# Fitting a minibinder to a charged site on an AhpC/TSA antioxidant protein

This site on a bacterial AhpC/TSA family antioxidant protein mixes exposed hydrophobic side chains with acidic and basic ones. The chemical problem for an 88-residue minibinder is to cover the greasy surface without leaving nearby charges stripped of water and unpaired.

Target sequence: MTIQVNQEAIDFTLKDQNKEDIKLSELKGKKVIISWHPLAYTPVCTDQMRSLERNYDRIQEKGDTVVIGISVDPFPAKAKWADILDLKDIKIVSDFFPYAEVTKAYGLFNEENGASKRANVIIDEEGKVQWVKVYGGSELPDVEEVIDNL

Starting binder: GELEGLKEFAKEINKKIGKDEDANLSYYDLEILKYAVLSLVEKELDLVYYKIGKIEKYKEKPMEEFFKNEELREKILERLANVFKKYR

Predicted starting complex, target first:
């Protein structure tokens, strides 16, 4: 079952593209955007991450916010992808090992293809889910929608 | 056109990093290269962007600016060559 609004966010610790640990529970006091995409290097996933990076300053105007892009791709692929695309402000993390553990816990794993669904989740400063939207596999999320729900 | 320009740029990167000039020139490789170039041009020229894949993405045509502007092209070449060396 997909995580629901007002539910306590499920904690995790994952490394970002700079090998820094991101532990969700330690981000209390800030809003968190967690943006799931199926697979790195694909066009829609690439545009999804680029749209968040380009709008990072607008997101910060709404409050101190951590932006996390997550998929089941292995860490080396995610790190290279982030560096090639110059993704510096948003955090790019890998949910590869244990395979899709975080993705499954959030109810966002697609059993039919073995990757995540596409989704945006906003977690408030107290660690509760504020907003959730699941998208079609080829549907590019509108970053304005995310900003509007911060 | 744009595809040929991207192919030539990929060859320049390959030369700079010591790879075979024709390495990694598949359609998929060139698509990733295009996104990398776009991301760097957008940041360098501070382009206005409303929605991914929507009308009014830019006041300028970023790929045209990339191919016309030797200083910009050289800056991006150096940046991407360093990235590709790191992960080769």
């Amino acid at each position: 079952m997909t995580i629901q609004v007002n539910q306590e966010a499920i904690d995790f610790t994952l490394k970002d593209q700079n090998k820094e640990d991101i532990k969700l529970s330690e981000l209390k006091g800030k809003k968190v955007i967690i943006s799931w995409h199926p697979l790195a290097y694909t066009p829609v996933c690439t545009d999804q991450m680029r749209s968040l990076e380009r709008n990072y300053d607008r997101i910060q105007e709404k409050g101190d916010t951590v932006v996390i892009g997550i998929s089941v791709d292995p860490f080396p692929a995610k790190a290279k992808w982030a560096d090639i695309l110059d993704l510096k402000d948003i955090k790019i993390v890998s949910d590869f090992f244990p395979y899709a553990e975080v993705t499954k816990a959030y109810g966002l794993f697609n059993e039919e293809n073995g990757a995540s669904k596409r989704a945006n989740v906003i977690i408030d400063e107290e660690g509760k889910v504020q907003w959730v939207k699941v998208y079609g596999g080829s549907e590019l999320p509108d970053v304005e929608e995310v900003i509007d729900n911060l | 056109g744009e595809l040929e320009g991207l192919k030539e740029f990929a060859k320049e990167i390959n030369k700079k990093i010591g790879k075979d000039e024709d390495a990694n020139l598949s359609y998929y490789d060139l698509e990733i290269l295009k996104y990398a170039v776009l991301s760097l041009v957008e940041k360098e020229l501070d382009l206005v962007y409303y929605k991914i894949g929507k009308i009014e993405k830019y006041k300028e045509k970023p790929m045209e600016e990339f191919f016309k502007n030797e200083e910009l092209r050289e800056k991006i070449l150096e940046r991407l060559a360093n990235v590709f060396k790191k992960y080769r």

All structures and binding outcomes here are computed predictions, untested by experiment.

Initially, binder helix 2 runs past the target's Tyr41, Arg50 and Arg54, while helix 4 meets its Asp83, Ile84 and Asp86. Each variant is made from, and compared with, the best design so far, called the reference.

## E42S, R79E and V83I

In a word, the prediction for these swaps is "worse". In the reference, binder Glu42 pairs with target Arg50 and Arg54, binder Arg79 pairs with target Asp83 and Asp86, and binder Val83 rests on target Asp83 and Ile84. The variant cannot be placed reliably, plausibly because it removes one complementary charge and reverses another.

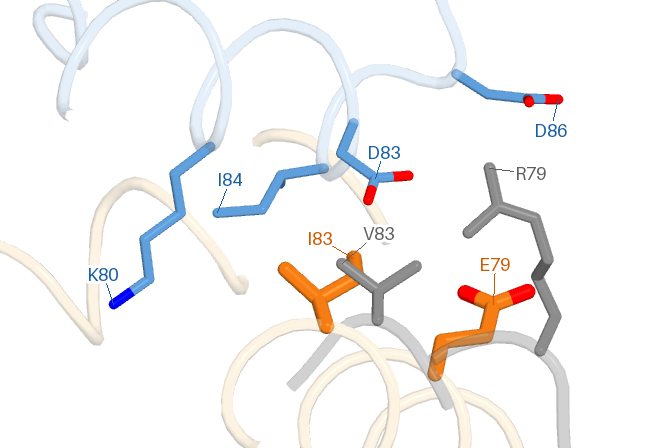
V83I and R79E near target Lys80, Asp83, Ile84 and Asp86, with old side chains gray, new ones orange and target residues blue. In every panel, a dashed line is a polar contact in that particular model; the description keeps to bonds found in a majority of the models.

## A36G, D46G and F84Y

Following these swaps, the binder is predicted to bind far more strongly. In helix 2, Gly36 only grazes target Ile84, where alanine packed, and binder Ile32 now reaches that residue. Binder Tyr84 keeps phenylalanine's contact with it, while loop position 46 stays off the target.

Removing a methyl group may let the helix settle differently, but no swap is tested alone. All three carry forward, despite lost hydrogen bonds to target Tyr41 and Asp47.

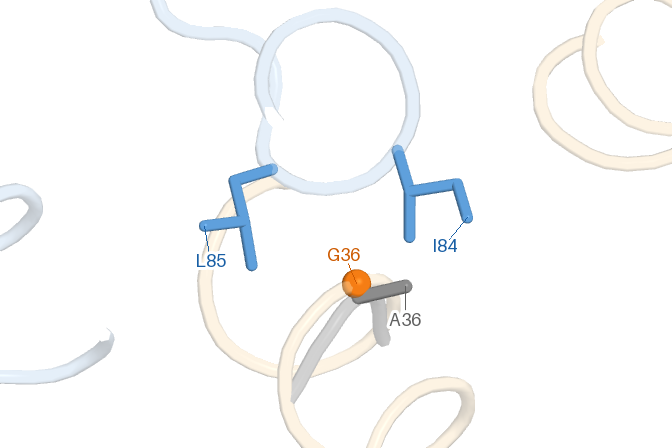
A36G beside target Ile84 and Leu85.

## E31M, G46E and E56T

Compared with the reference, these swaps produce looser predicted binding. Binder position 31 in helix 2 loses a faint contact with target Pro43, and positions 46 and 56 have no lasting partner before or after. Binder Tyr28 even regains its hold on target Tyr41, so the contacts do not explain the decline.

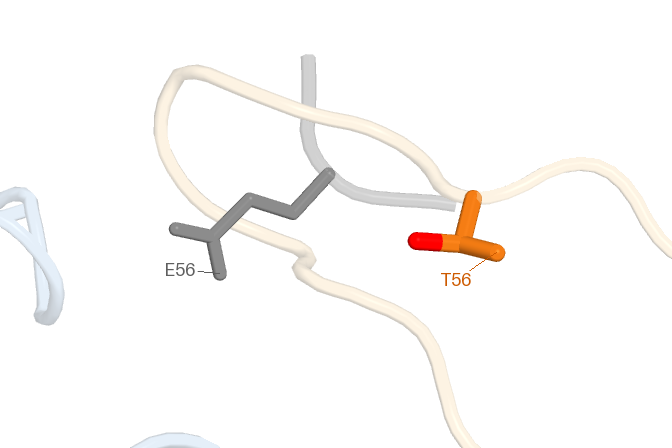
E56T, with the old binder overlaid on the new pose and no target residue close enough to draw.

## Y35L, Y58Q and R79Y

These swaps leave a far weaker binder in the model. Binder Leu35 meets target Tyr41 and Thr46 but misses Arg50, which tyrosine covered, and Gln58 in helix 3 loses a light touch on target Arg54. Binder Tyr79 hydrogen-bonds to target Asp83 and Asp86, but a neutral ring cannot replace arginine's salt bridges, a likely cost.

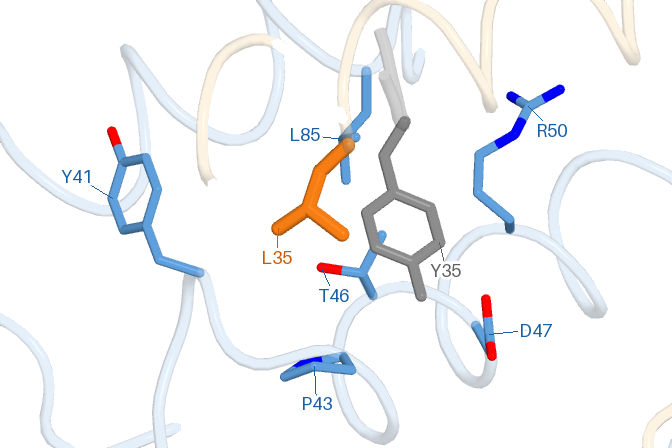
Y35L among target Tyr41, Pro43, Thr46 and Arg50.

## K43H and Y58F

The short verdict on this pair is "much worse", as computed. Binder Lys43 in helix 2 forms salt bridges with target Glu53 and Asp86, whereas the shorter, mostly neutral histidine merely brushes target Lys88. Binder position 58 loses its faint contact, and the pose shifts. This acidic pair probably suits a long, positive side chain.

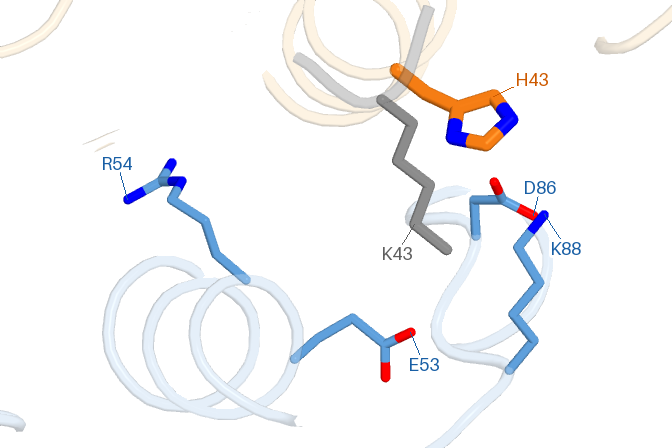
K43H near target Glu53, Arg54, Asp86 and Lys88.

## E42R, L80I and V83A

After these swaps, the binder is expected to bind much more weakly. Binder Arg42 puts a positive charge where glutamate paired with target Arg50 and Arg54, while the helix 4 swaps reshape or shrink side chains beside target Ile84. Repulsion is a reasonable suspect, though no dependable pose emerges to show it.

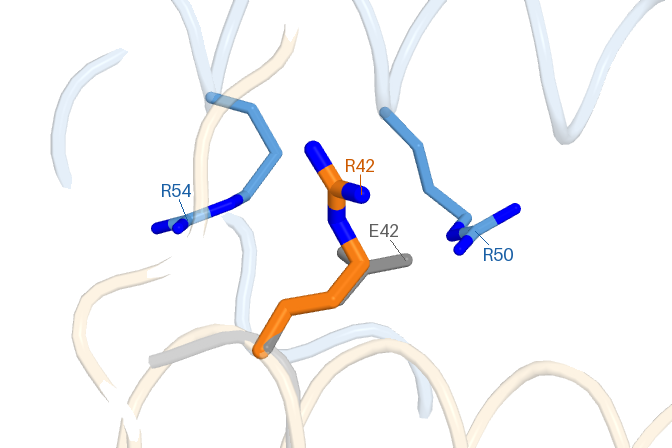
E42R beside target Arg50 and Arg54, with the variant overlaid on the earlier pose.

## Y35H, E42S and L47F

Against the reference, this set gives far looser modelled binding. It replaces the binder tyrosine lying on target Thr46 and Arg50, removes the neighboring salt bridges of binder Glu42, and enlarges a loop residue that skims target Arg54. The variant's placement is uncertain, so its new contacts are unknown.

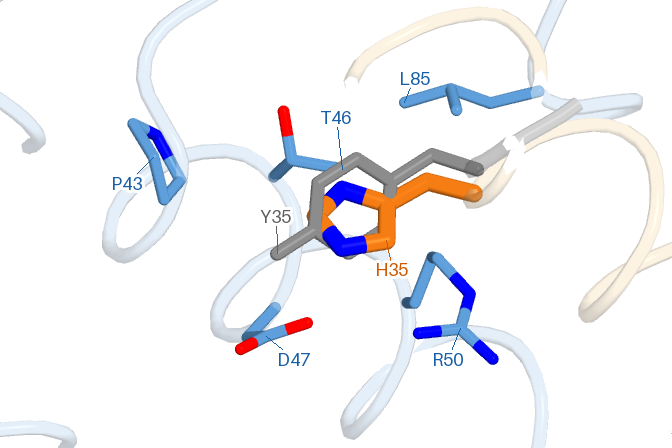
Y35H with target Pro43, Thr46, Asp47 and Arg50.

## E12K and I52F

This pair makes the design a stronger predicted binder. In a binder loop, Ile52 has no stable partner, but Phe52 lies against target Leu140. Position 12 in helix 1 remains out of contact. The larger ring probably helps by extending the hydrophobic interface, although the charge reversal may contribute. Both swaps join the reference.

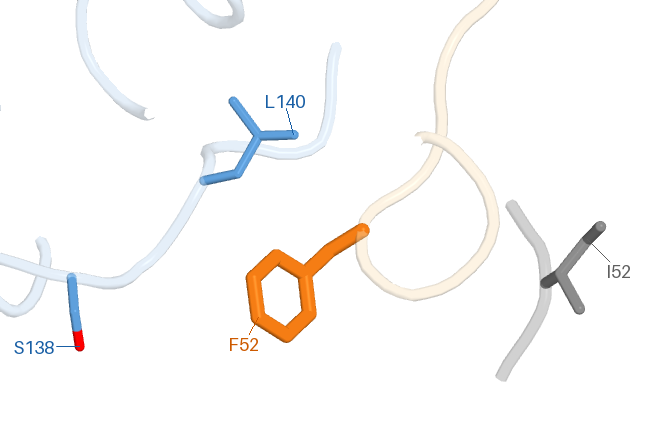
I52F near target Ser138 and Leu140, with the old binder overlaid on the new pose.

## Y35H, E42S and F52K

Summed up briefly, the prediction is "far worse". Binder Tyr35 and Glu42 again disappear from around target Arg50, and a charged lysine replaces the ring on target Leu140. As with the earlier variant containing Y35H and E42S, no trustworthy pose results, which casts suspicion on that shared pair.

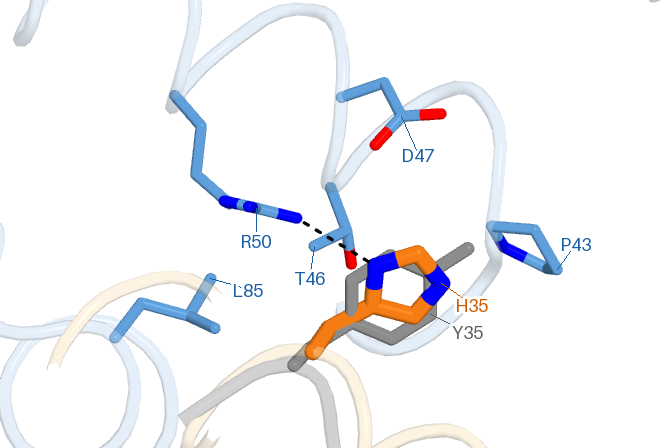
Y35H amid target Pro43, Thr46, Arg50 and Leu85.

## Y49N and V83L

With these swaps, the binder is computed to bind far more weakly. Its loop residue Tyr49 lightly touches target Asn55, Arg58, Val143 and Glu144; asparagine reaches only Asn55. Binder Leu83 retains valine's partners, but adjacent Tyr84 leaves target Ile84, and binder Tyr87 loses its hydrogen bond to target Ala79. The bulkier leucine may unseat helix 4.

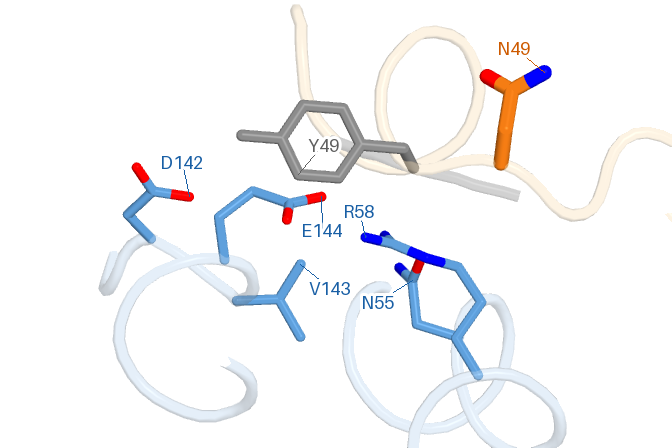
Y49N near target Asn55, Arg58, Val143 and Glu144.

## Y35T, V48L and Y87H

Relative to the reference, these swaps yield much looser predicted binding. Binder Thr35 keeps target Thr46 but loses Pro43 and Arg50, and binder Leu48 gives up the loop valine's glancing contacts. In helix 4, His87 preserves most of tyrosine's interactions, except the hydrogen bond to the target's Ala79 backbone. Shorter reach at 35 and 87 may be responsible.

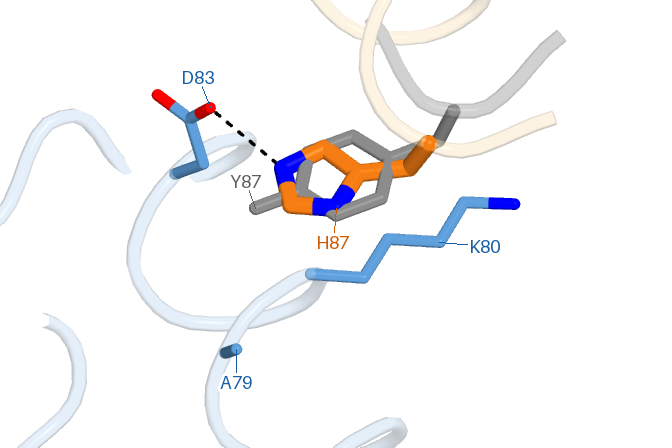
Y87H beside target Ala79, Lys80 and Asp83.

## Y35H, G36A and K59M

This combination leaves a much weaker binder, by prediction. Binder His35 loses target Pro43, and Met59 in helix 3 cannot maintain lysine's salt bridge to target Asp47. Binder Ala36 regains its packing against target Ile84, while binder Ser39 stops packing against target Leu85. Any of the three swaps could contribute.

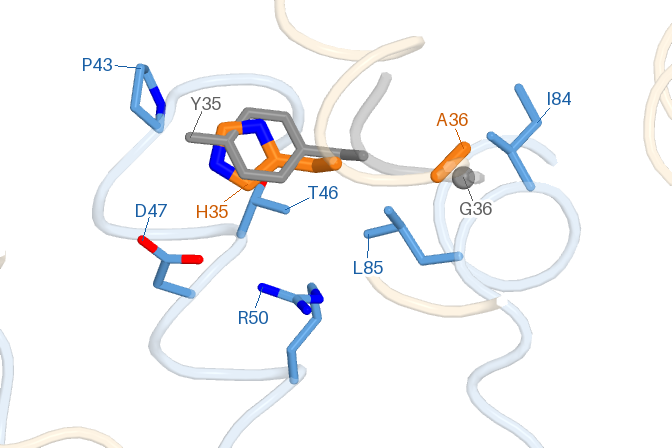
Y35H and G36A near target Pro43, Thr46, Arg50, Ile84 and Leu85.

## K59L and Y84Q

In brief, the computed result is "far worse". Binder Leu59 escapes lysine's like-charge encounter with target Arg50 but forfeits the salt bridge to Asp47. Binder Gln84 trades packing on target Ile84 for a hydrogen bond to target Lys80. Both uncharged replacements at 59 accompany large declines, suggesting that the bridge outweighs the repulsion.

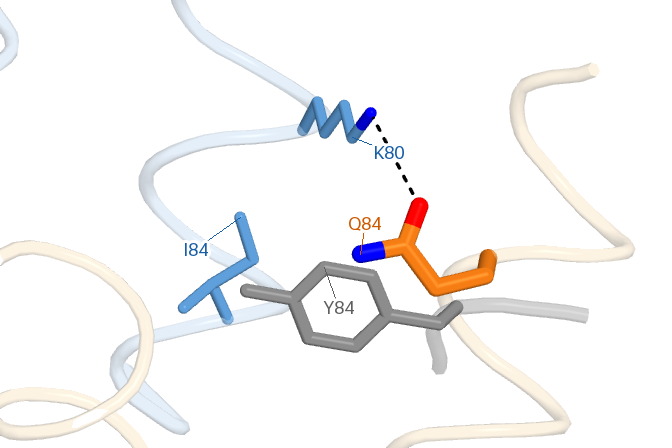
Y84Q beside target Lys80 and Ile84.

## Y49K, F52N and Y87E

Following these swaps, the modelled binder holds the target far more weakly. None of the new side chains keeps a stable contact: the loop releases target Leu140, and binder position 87 leaves target Ala79, Lys80 and Asp83. New contacts elsewhere apparently cannot make up for the lost aromatic surface.

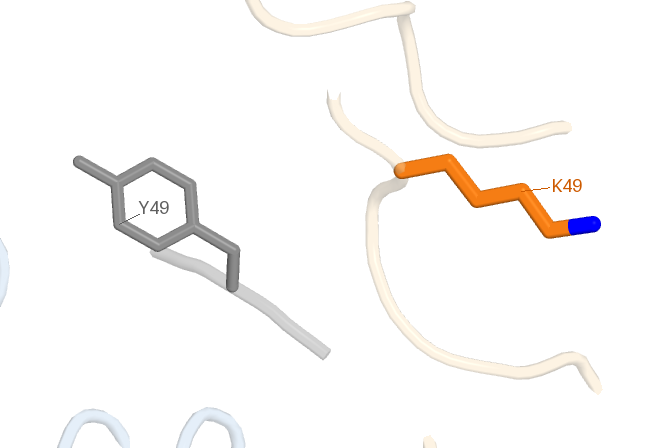
Y49K, with the old binder overlaid on the new pose and no target residue within drawing range.

## K19L, G53E and P62T

Compared with the reference, these swaps produce tighter predicted binding. Binder loop positions 19 and 53 and helix 3 position 62 make no persistent target contact before or after. However, binder Phe52 now also lies against target Asp142. An indirect adjustment of the loop is possible, though the contacts cannot identify which swap matters. All three carry forward.

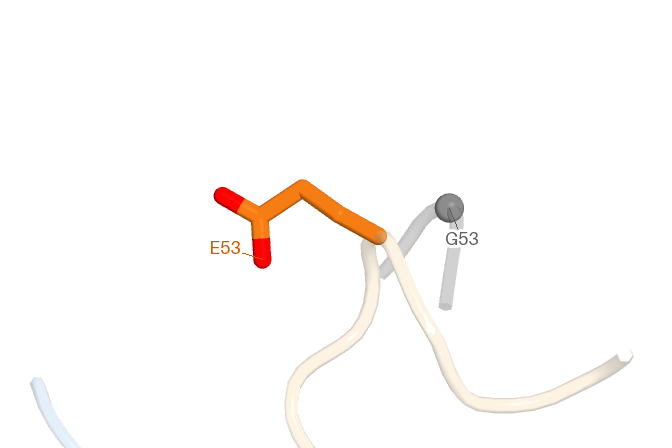
G53E, with no target residue near enough to show.

## I32F and S39E

These helix 2 swaps leave a far weaker predicted binder. Binder Phe32 adds target Trp81 and Leu85 to isoleucine's partners. Binder Glu39 gains a salt bridge to target Arg50, but approaches target Glu53 and loses serine's hydrogen bond to the target's Leu85 backbone. Contacts with target Asp142 and Ala79 also suffer, so crowding or repulsion may outweigh the gains.

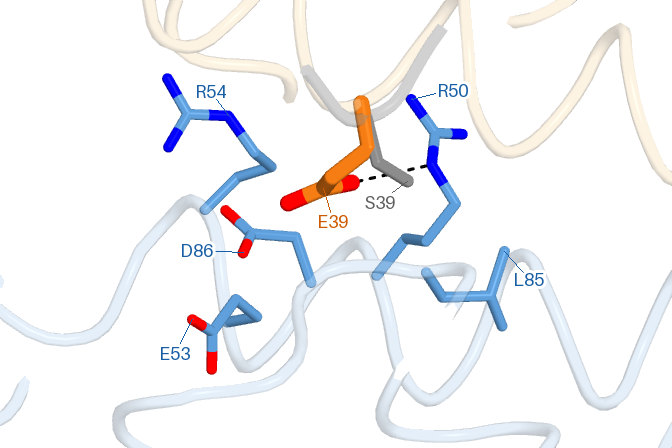
S39E among target Arg50, Glu53, Arg54 and Leu85.

## I13F and K34Y

Put briefly, the model rates this pair "much worse". Neither binder position, in helices 1 and 2 respectively, steadily touches the target in either form. Binder Ser39 loses its hydrogen bond to target Leu85, while binder Tyr84 gains contact with target Lys80. The added rings might disturb the binder's own packing, but the contacts explain little.

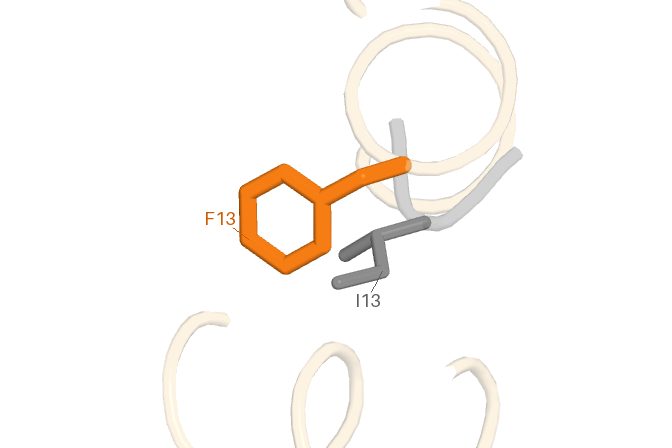
I13F, with no target residue close enough to appear.

## The resulting design

The best design carries E12K, K19L, A36G, D46G, I52F, G53E, P62T and F84Y. Its interface is confidently modelled, and it is predicted to bind far better than the starting binder.

Final sequence: GELEGLKEFAKKINKKIGLDEDANLSYYDLEILKYGVLSLVEKELGLVYYKFEKIEKYKEKTMEEFFKNEELREKILERLANVYKKYR

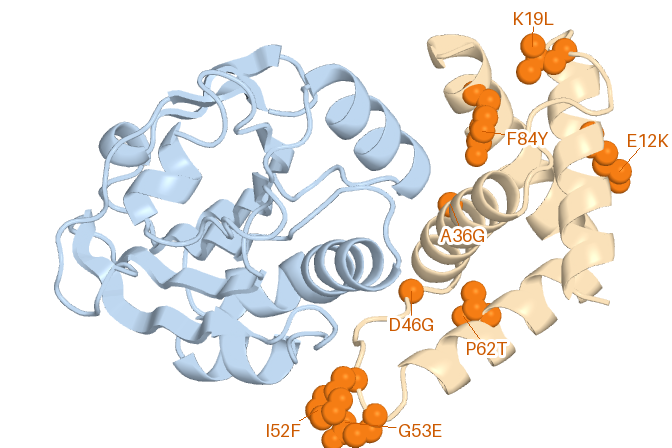
The final complex, with the target pale blue, the binder pale orange and side chains that differ from the start as orange spheres.

## What this target wants from a binder

Because the swaps come in groups, preferences at single positions are inferences. The predictions favor matched charges: binder Glu42 against target Arg50, binder Lys59 against target Asp47, and the binder's long, basic Lys43 and Arg79 facing the target's Asp83 and Asp86 patch.

They also favor aromatic rings. Binder Tyr35 covers target Pro43, Thr46 and Arg50, and binder Phe52 reaches target Leu140 and Asp142. In helix 4, Tyr84 rests on target Ile84, while Tyr87 combines packing with hydrogen bonds to target Ala79 and Asp83. Near target Ile84 and Leu85, modest side chains appear to fit best, namely the binder's Ile32, Gly36, Ser39 and Val83.

The predictions argue against removing or reversing the paired charges, replacing the rings with smaller or more polar groups, and enlarging those closely fitted side chains, even when the extra bulk brings new contacts.